The target is a cupin domain-containing protein from Actinocorallia, and the sequence here may be just one domain of it.

Target sequence: MSFVVHVADAVLEASGDGTAAAVLHEAGGVERGIWEIEPGTATDIEADEIFVVIEGRATIVIEDGPTLEVGPGDVCVFDKGARTTWHVHERLRKVYQITGSGG

The site spans strands and loops. It includes the acidic target residues D17, E26, E31, D44, E46 and E63, the basic K80 and R83, and uncharged residues such as G29, T43, I45, G100 and S101. The minibinder has 89 residues and meets this surface mainly through helices 1 and 2.

Starting binder: EPEVRNRADFDALRAKYDPPIDRARARLAAEPDPDSPEARRTARLLRKIRITFRQMYRIVNSNPEEPENRERLRELQRKLMQLLRELFQ

Predicted structure:
């Protein structure tokens, strides 16, 4: 099915941990959606993922890896299994694609 | 399955189950009809497993010894094991 979503207006389902998401499309082991996180510090294990930041700003520290600074318009790529700490400075909303289970 | 109490226990659990989870993901990617009911079921299970691992990881990196967190971690582990059983059927 074909459709359009304005990212800023999308209604997301909260997870109770300061994050929320909506899965827009899922096929063939590929998941595409919108994800949001409130300001604060959170850890994660990342999937094989590409995302674009629509709103917000964060510093992402990767264990044994680089520190990334992301904001609106930035594209970020995670290798599967990256262990991250997100320092979210402003509520961040991103559009993502994930292949398989990662992190 | 040993109770996950800390990050080291979590890492051991991941090491044990990541290989069979990766095999399930590879089977899904190779399915000739990615929109079949079985392919969609597998994708949903893999997503739930990923989210459950994330929730467990956040607890083990914070204060896993606090009683409410220990109980939540046990609950998440029970959920994870049920999802894995369904995935491997």
């Amino acid at each position: 099915m074909s459709f359009v979503v304005h990212v800023a207006d999308a209604v997301l389902e909260a997870s109770g941990d300061g994050t929320a998401a909506a899965v827009l499309h899922e096929a063939g082991g590929v998941e595409r959606g919108i994800w949001e996180i409130e300001p604060g510090t959170a850890t994660d294990i990342e999937a094989d993922e590409i995302f674009v930041v629509i709103e917000g700003r964060a510093t992402i520290v990767i264990e044994d890896g680089p520190t990334l600074e992301v904001g609106p318009g930035d594209v970020c790529v995670f290798d599967k299994g990256a262990r991250t700490t997100w320092h979210v400075h402003e509520r961040l909303r991103k559009v993502y694609q994930i292949t398989g289970s990662g992190g | 399955e040993p109770e996950v109490r800390n990050r080291a226990d979590f890492d051991a659990l991941r090491a044990k189950y990541d290989p069979p989870i990766d095999r399930a993901r590879a089977r899904l990617a190779a399915e000739p009809d990615p929109d079949s009911p079985e392919a969609r079921r597998t994708a949903r299970l893999l997503r739930k497993i990923r989210i459950t691992f994330r929730q467990m990881y956040r607890i083990v990196n914070s204060n896993p010894e606090e009683p409410e967190n220990r109980e939540r971690l046990r609950e998440l582990q029970r959920k994870l094991m049920q999802l894995l059983r369904e995935l491997f059927q």

All structures and binding effects here come from computation, not measurement. Each round makes a mutation in the binder and compares it with the parent, the best design so far.

## Round 1: position 25

Q: True or false: R25Y is predicted to favor binding over the parent.

A: True, and R25Y is carried forward. On helix 1, R25 rests against the target's G100 and S101 but brings a positive charge near its K80. Tyrosine covers the same loop without that charge, and the relief of repulsion probably explains the gain. The binder's Y57 also loses touch with target R83.

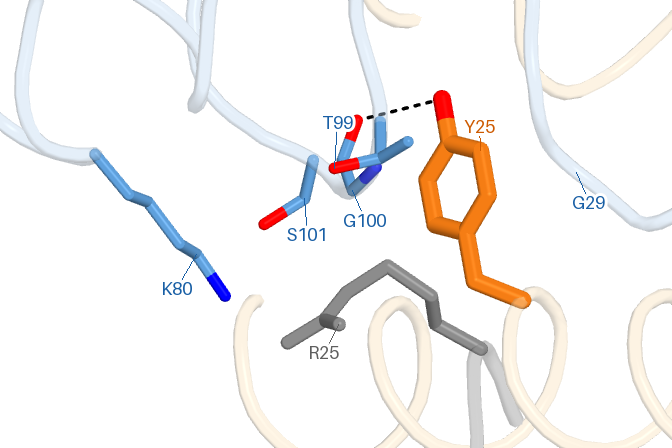
R25Y near target G29, K80, G100 and S101, with the old side chain gray, the new one orange and target residues blue. Only one of the repeated predictions is pictured each time, with dashes for its possible hydrogen bonds; the discussion ignores those that don't recur across predictions.

## Round 2: position 35

Q: How does D35E affect the computed thermodynamic favorability of binding?

A: It is essentially unaffected, so the parent stays. Neither acid makes steady contact with the target from this binder loop, and the charge is the same.

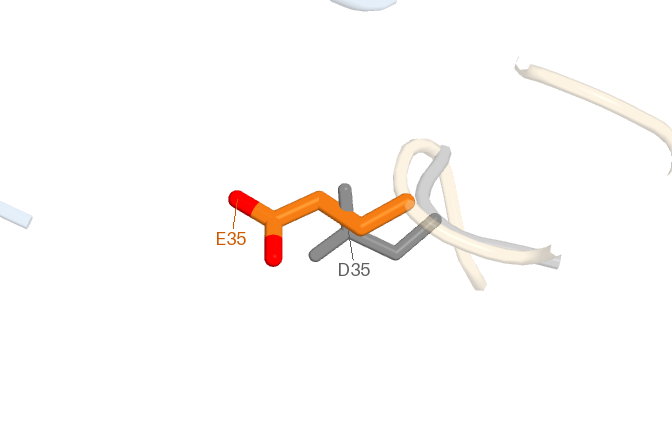
D35E, with no target residue close enough to draw.

## Round 3: position 40

Q: Which way does predicted affinity move with R40Q?

A: Downward, and the mutation is dropped. Neither side chain at this helix 2 position steadily touches the target. Elsewhere, the binder's N61 loses its hydrogen bond to target T43, while its R7 and R47 gain contacts, including a salt bridge from R47 to target E26. These mixed shifts do not clearly explain the decline.

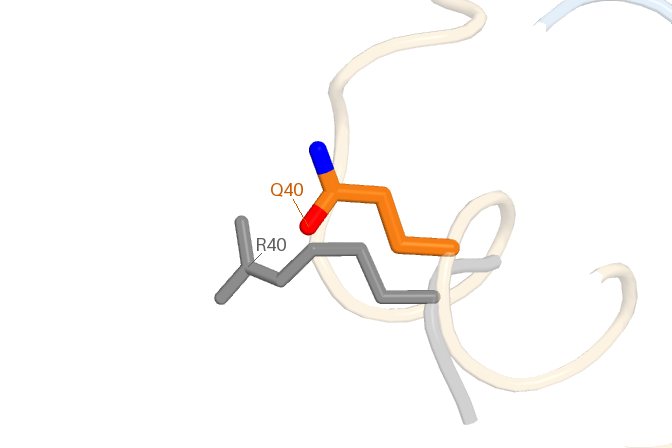
R40Q, with no target residue within drawing range.

## Round 4: position 57

Q: True or false: in the model, Y57M would favor binding.

A: False; it is predicted to disfavor binding strongly and is discarded. Y57, on helix 2, lies across the target's T43, D44 and I45. With methionine, the binder cannot be placed on the target with any confidence, so there are no new contacts to read. A flexible chain may be a poor substitute for a broad, rigid ring on this strand.

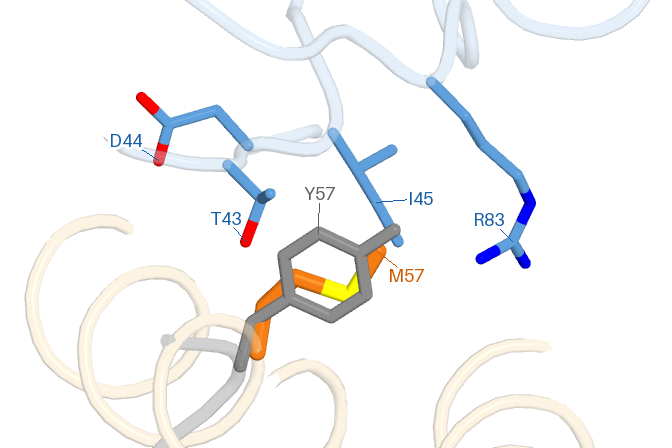
Y57M beside target T43, D44, I45 and R83.

## Round 5: position 7

Q: What does R7Y do to the predicted favorability of binding?

A: It goes down sharply, and R7 stays. This helix 1 arginine forms a salt bridge with the target's E63, although it sits near the like-charged target R83. Tyrosine leans on R83 and hydrogen bonds to it, but gives up E63. The salt bridge appears to be worth much more than the new contacts.

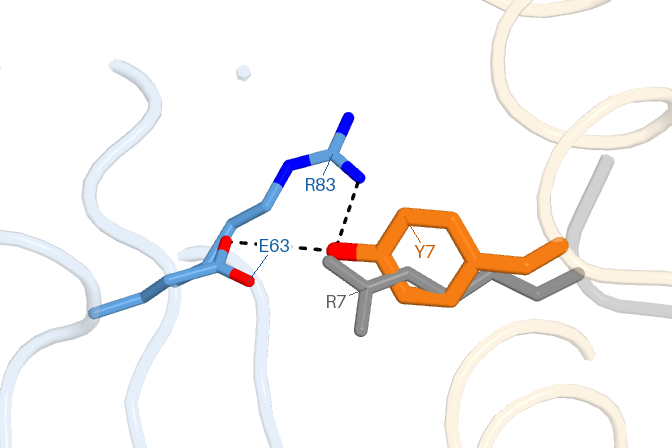
R7Y beside target E63 and R83.

## Round 6: position 14

Q: In which direction does R14Y move the modelled affinity?

A: Upward, making R14Y/R25Y the parent. From helix 1, R14 only grazes the target's I45 and G102. Tyrosine settles against I45, plausibly because an aromatic ring is a better partner for that greasy side chain. The binder also gains salt bridges from D18 to target K80 and from R47 to target E31, and its Y57 meets target R83 again, so some benefit may be indirect.

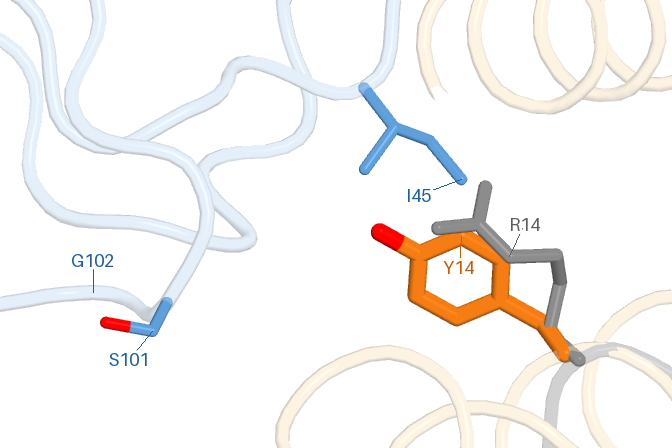
R14Y near target I45, S101 and G102.

## Round 7: position 24

Q: True or false: A24V is expected to improve binding.

A: False; predicted binding is about the same, and A24 stays. Neither side chain at this helix 1 position makes lasting target contact. The binder's D22 gains a hydrogen bond to target S101 while its R47 loses the salt bridge to target E31, with no apparent net effect.

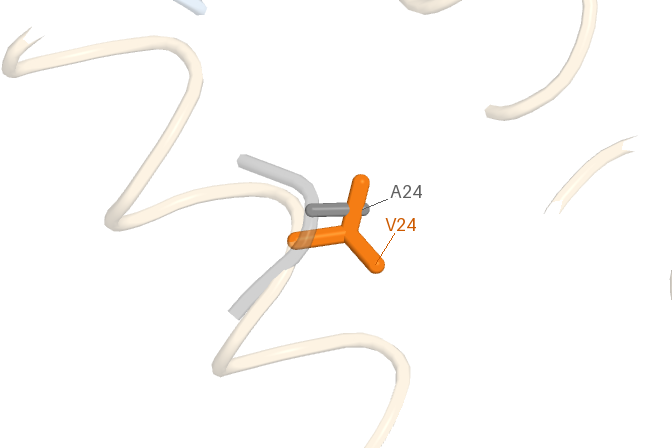
A24V, with no target residue near enough to show.

## Round 8: position 28

Q: How is the computed favorability of binding affected by L28R?

A: It goes down, so leucine is kept. L28, on helix 1, nestles against the target's G29, whereas arginine just skims the stretch from E26 to G29. The binder's A43 also loses contact with target E26, and its R47 switches its salt bridge from target E31 to E26. Glycine leaves the backbone exposed, and a compact nonpolar side chain probably covers it better.

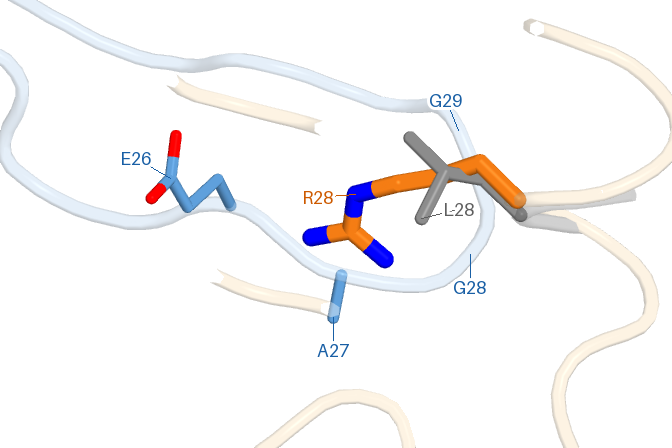
L28R beside target E26, A27, G28 and G29.

## Round 9: position 25

Q: Where does predicted affinity go with Y25S?

A: Downward, and tyrosine stays. Serine still touches the target's S101 and hydrogen bonds to its backbone, but no longer reaches G100. The binder's L46 picks up target S101, while its R47 leaves target V23. Together with round 1, this suggests that position 25 benefits from both bulk and a lack of positive charge.

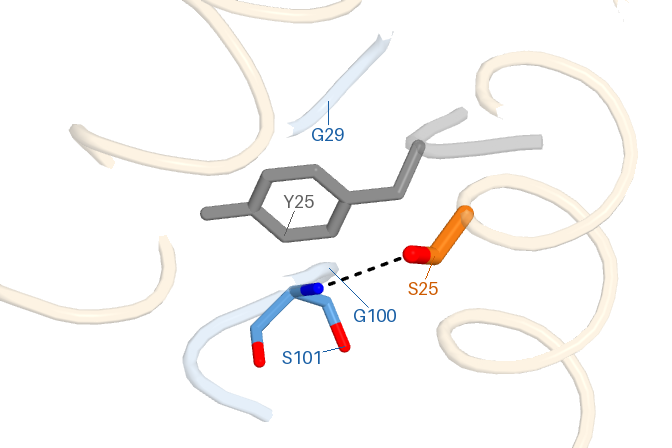
Y25S near target G29, G100 and S101.

## Round 10: position 55

Q: True or false: Q55H would favor binding in the prediction.

A: False; computed binding hardly changes, and the parent stands. On helix 2, Q55 brushes the target's S15 and D17, and histidine makes a hydrogen bond to D17. Such a bond may do little more than replace one to water.

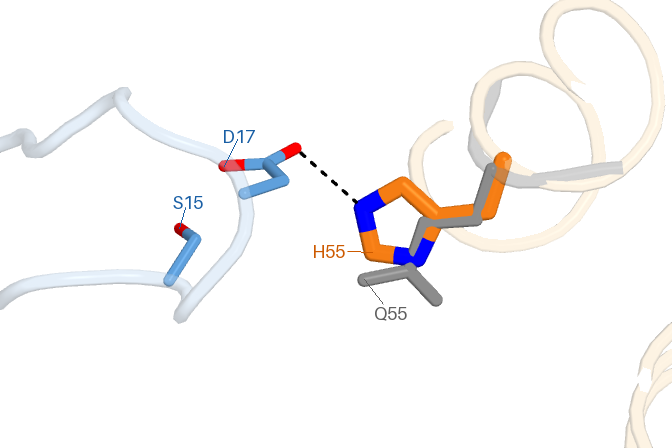
Q55H near target S15 and D17.

## Round 11: position 11

Q: How does the predicted favorability of binding respond to D11F?

A: It stays about level, so D11 remains. This helix 1 aspartate forms a salt bridge with the target's R83. Phenylalanine instead presses against target I45 and R83, while the binder's Y57 loses its contact with R83. The new packing seems to roughly repay what is lost.

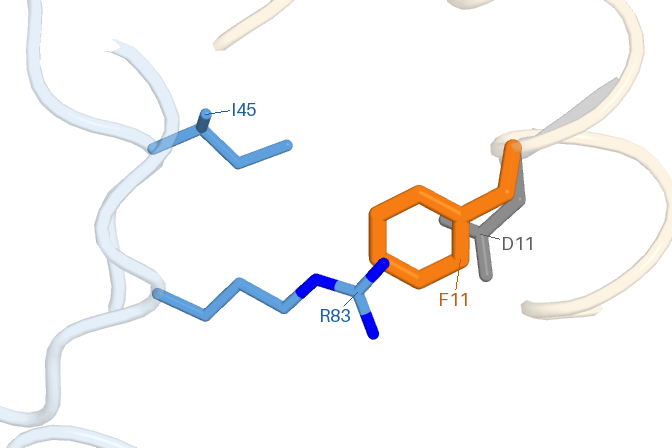
D11F beside target I45 and R83.

## Round 12: position 43

Q: Which direction does computed affinity take with A43R?

A: Downward, and alanine is retained. A43, on helix 2, sits against the target's E26. Arginine keeps that contact and adds a salt bridge, but the binder's P34 comes away from target A27. The larger side chain may nudge the binder's loop off the surface, costing more than the charge pair provides.

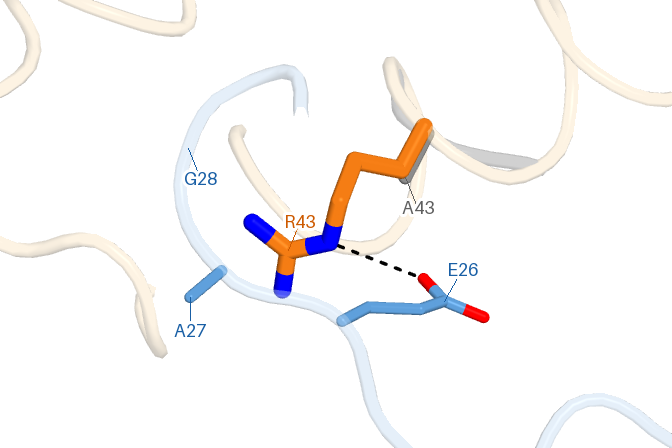
A43R beside target E26, A27 and G28.

## Round 13: position 18

Q: True or false: relative to the parent, D18T is predicted to favor binding.

A: False; it comes out about even and is not adopted. D18, on helix 1, has a salt bridge to the target's K80, which threonine scarcely reaches. Meanwhile, the binder's R54 trades close packing with target D44 for a salt bridge to E46. That shift may compensate, or the binder's D22 may be partner enough for K80.

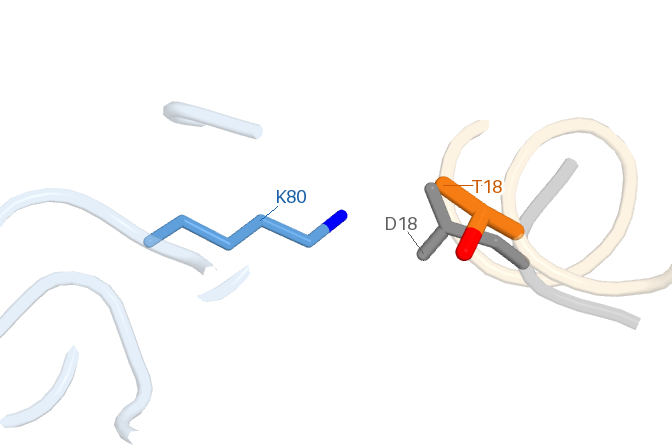
D18T near target K80.

## Round 14: position 41

Q: What happens to the modelled favorability of binding with R41E?

A: It is practically unchanged, as is the parent. Neither residue at this helix 2 position has a steady partner on the target, which may be why even a charge reversal is tolerated.

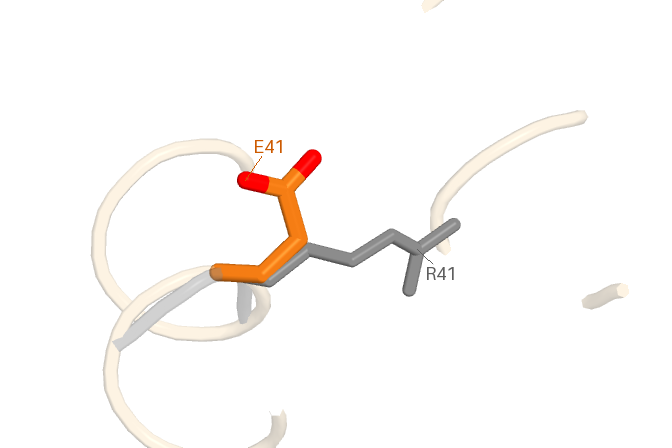
R41E, with no target residue close enough to appear.

## Round 15: position 57

Q: Which way does Y57D shift the expected affinity?

A: Downward, so Y57 stays. Tyrosine now spans the target's T43, D44, I45 and R83. Aspartate hydrogen bonds to T43 and touches I45 but loses D44 and R83, and the binder's R58 loses its salt bridge to target D44. As in round 4, the ring's broad coverage seems hard to replace, though the contacts do not explain why methionine suffers more.

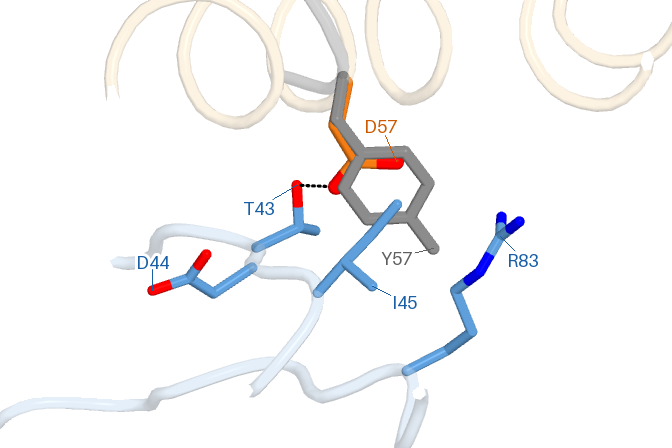
Y57D beside target T43, D44, I45 and R83.

## Round 16: position 54

Q: True or false: R54K is computed to favor binding.

A: True, and it joins the parent. On helix 2, R54 lies against the target's D44 and forms a salt bridge with it. Lysine keeps this, and adds a salt bridge to target E46 and a hydrogen bond to the backbone of I45. Its compact charged tip probably fits better among these oxygens. Elsewhere, the binder's R50 gains contact with target I98, while its R58 loses the salt bridge to target D44 and its N61 the hydrogen bond to target T43.

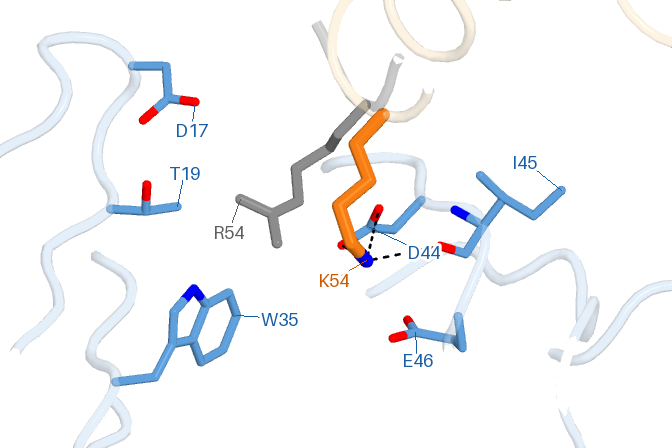
R54K near target D17, D44, I45 and E46.

## Round 17: position 7

Q: How does R7W affect the predicted favorability of binding?

A: It falls steeply, and the mutation is discarded. Tryptophan rests on the target's R83 but cannot replace the salt bridge to E63, and the binder's F10 slips off target I45. Both aromatics tried here give up E63, which points to that charge pair as the likely common cause.

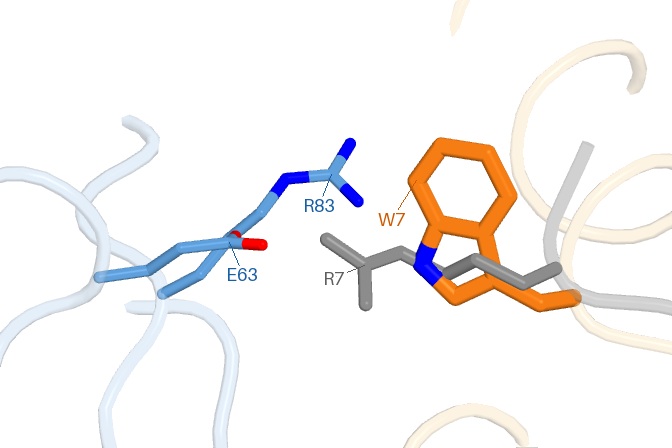
R7W beside target E63 and R83.

## What the target wants

The best design is R14Y/R25Y/R54K. It is predicted to bind far better than the starting design, and its interface is modelled with confidence.

Final binder: EPEVRNRADFDALYAKYDPPIDRAYARLAAEPDPDSPEARRTARLLRKIRITFKQMYRIVNSNPEEPENRERLRELQRKLMQLLRELFQ

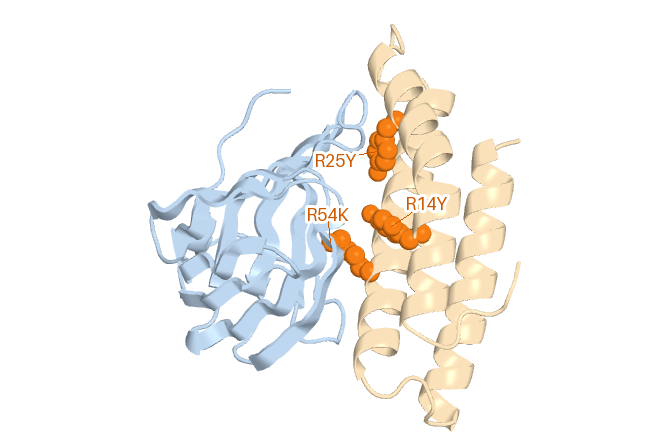
The final complex, with the target pale blue, the binder pale orange and side chains that differ from the start as orange spheres.

The predictions favor broad, uncharged side chains over the target's I45 and its small loop residues. On the binder, that means Y57 across the T43 to I45 strand, Y14 on I45, Y25 over G100 and S101, and L28 against G29. They favor positive charge in particular places: arginine at binder position 7 for target E63, and lysine at 54 for target D44 and E46. The binder's F10, R47, R50 and R58 also line the interface, but their importance is untested.

The substitutions tried at binder positions 11, 18, 24, 35, 41 and 55 make little predicted difference. The predictions argue against aromatics at 7, methionine or aspartate at 57, serine at 25, arginine at 25, 28 or 43, and, for unclear reasons, glutamine at 40. An added hydrogen bond or salt bridge is no guarantee of a predicted gain here, especially when existing packing is lost in exchange.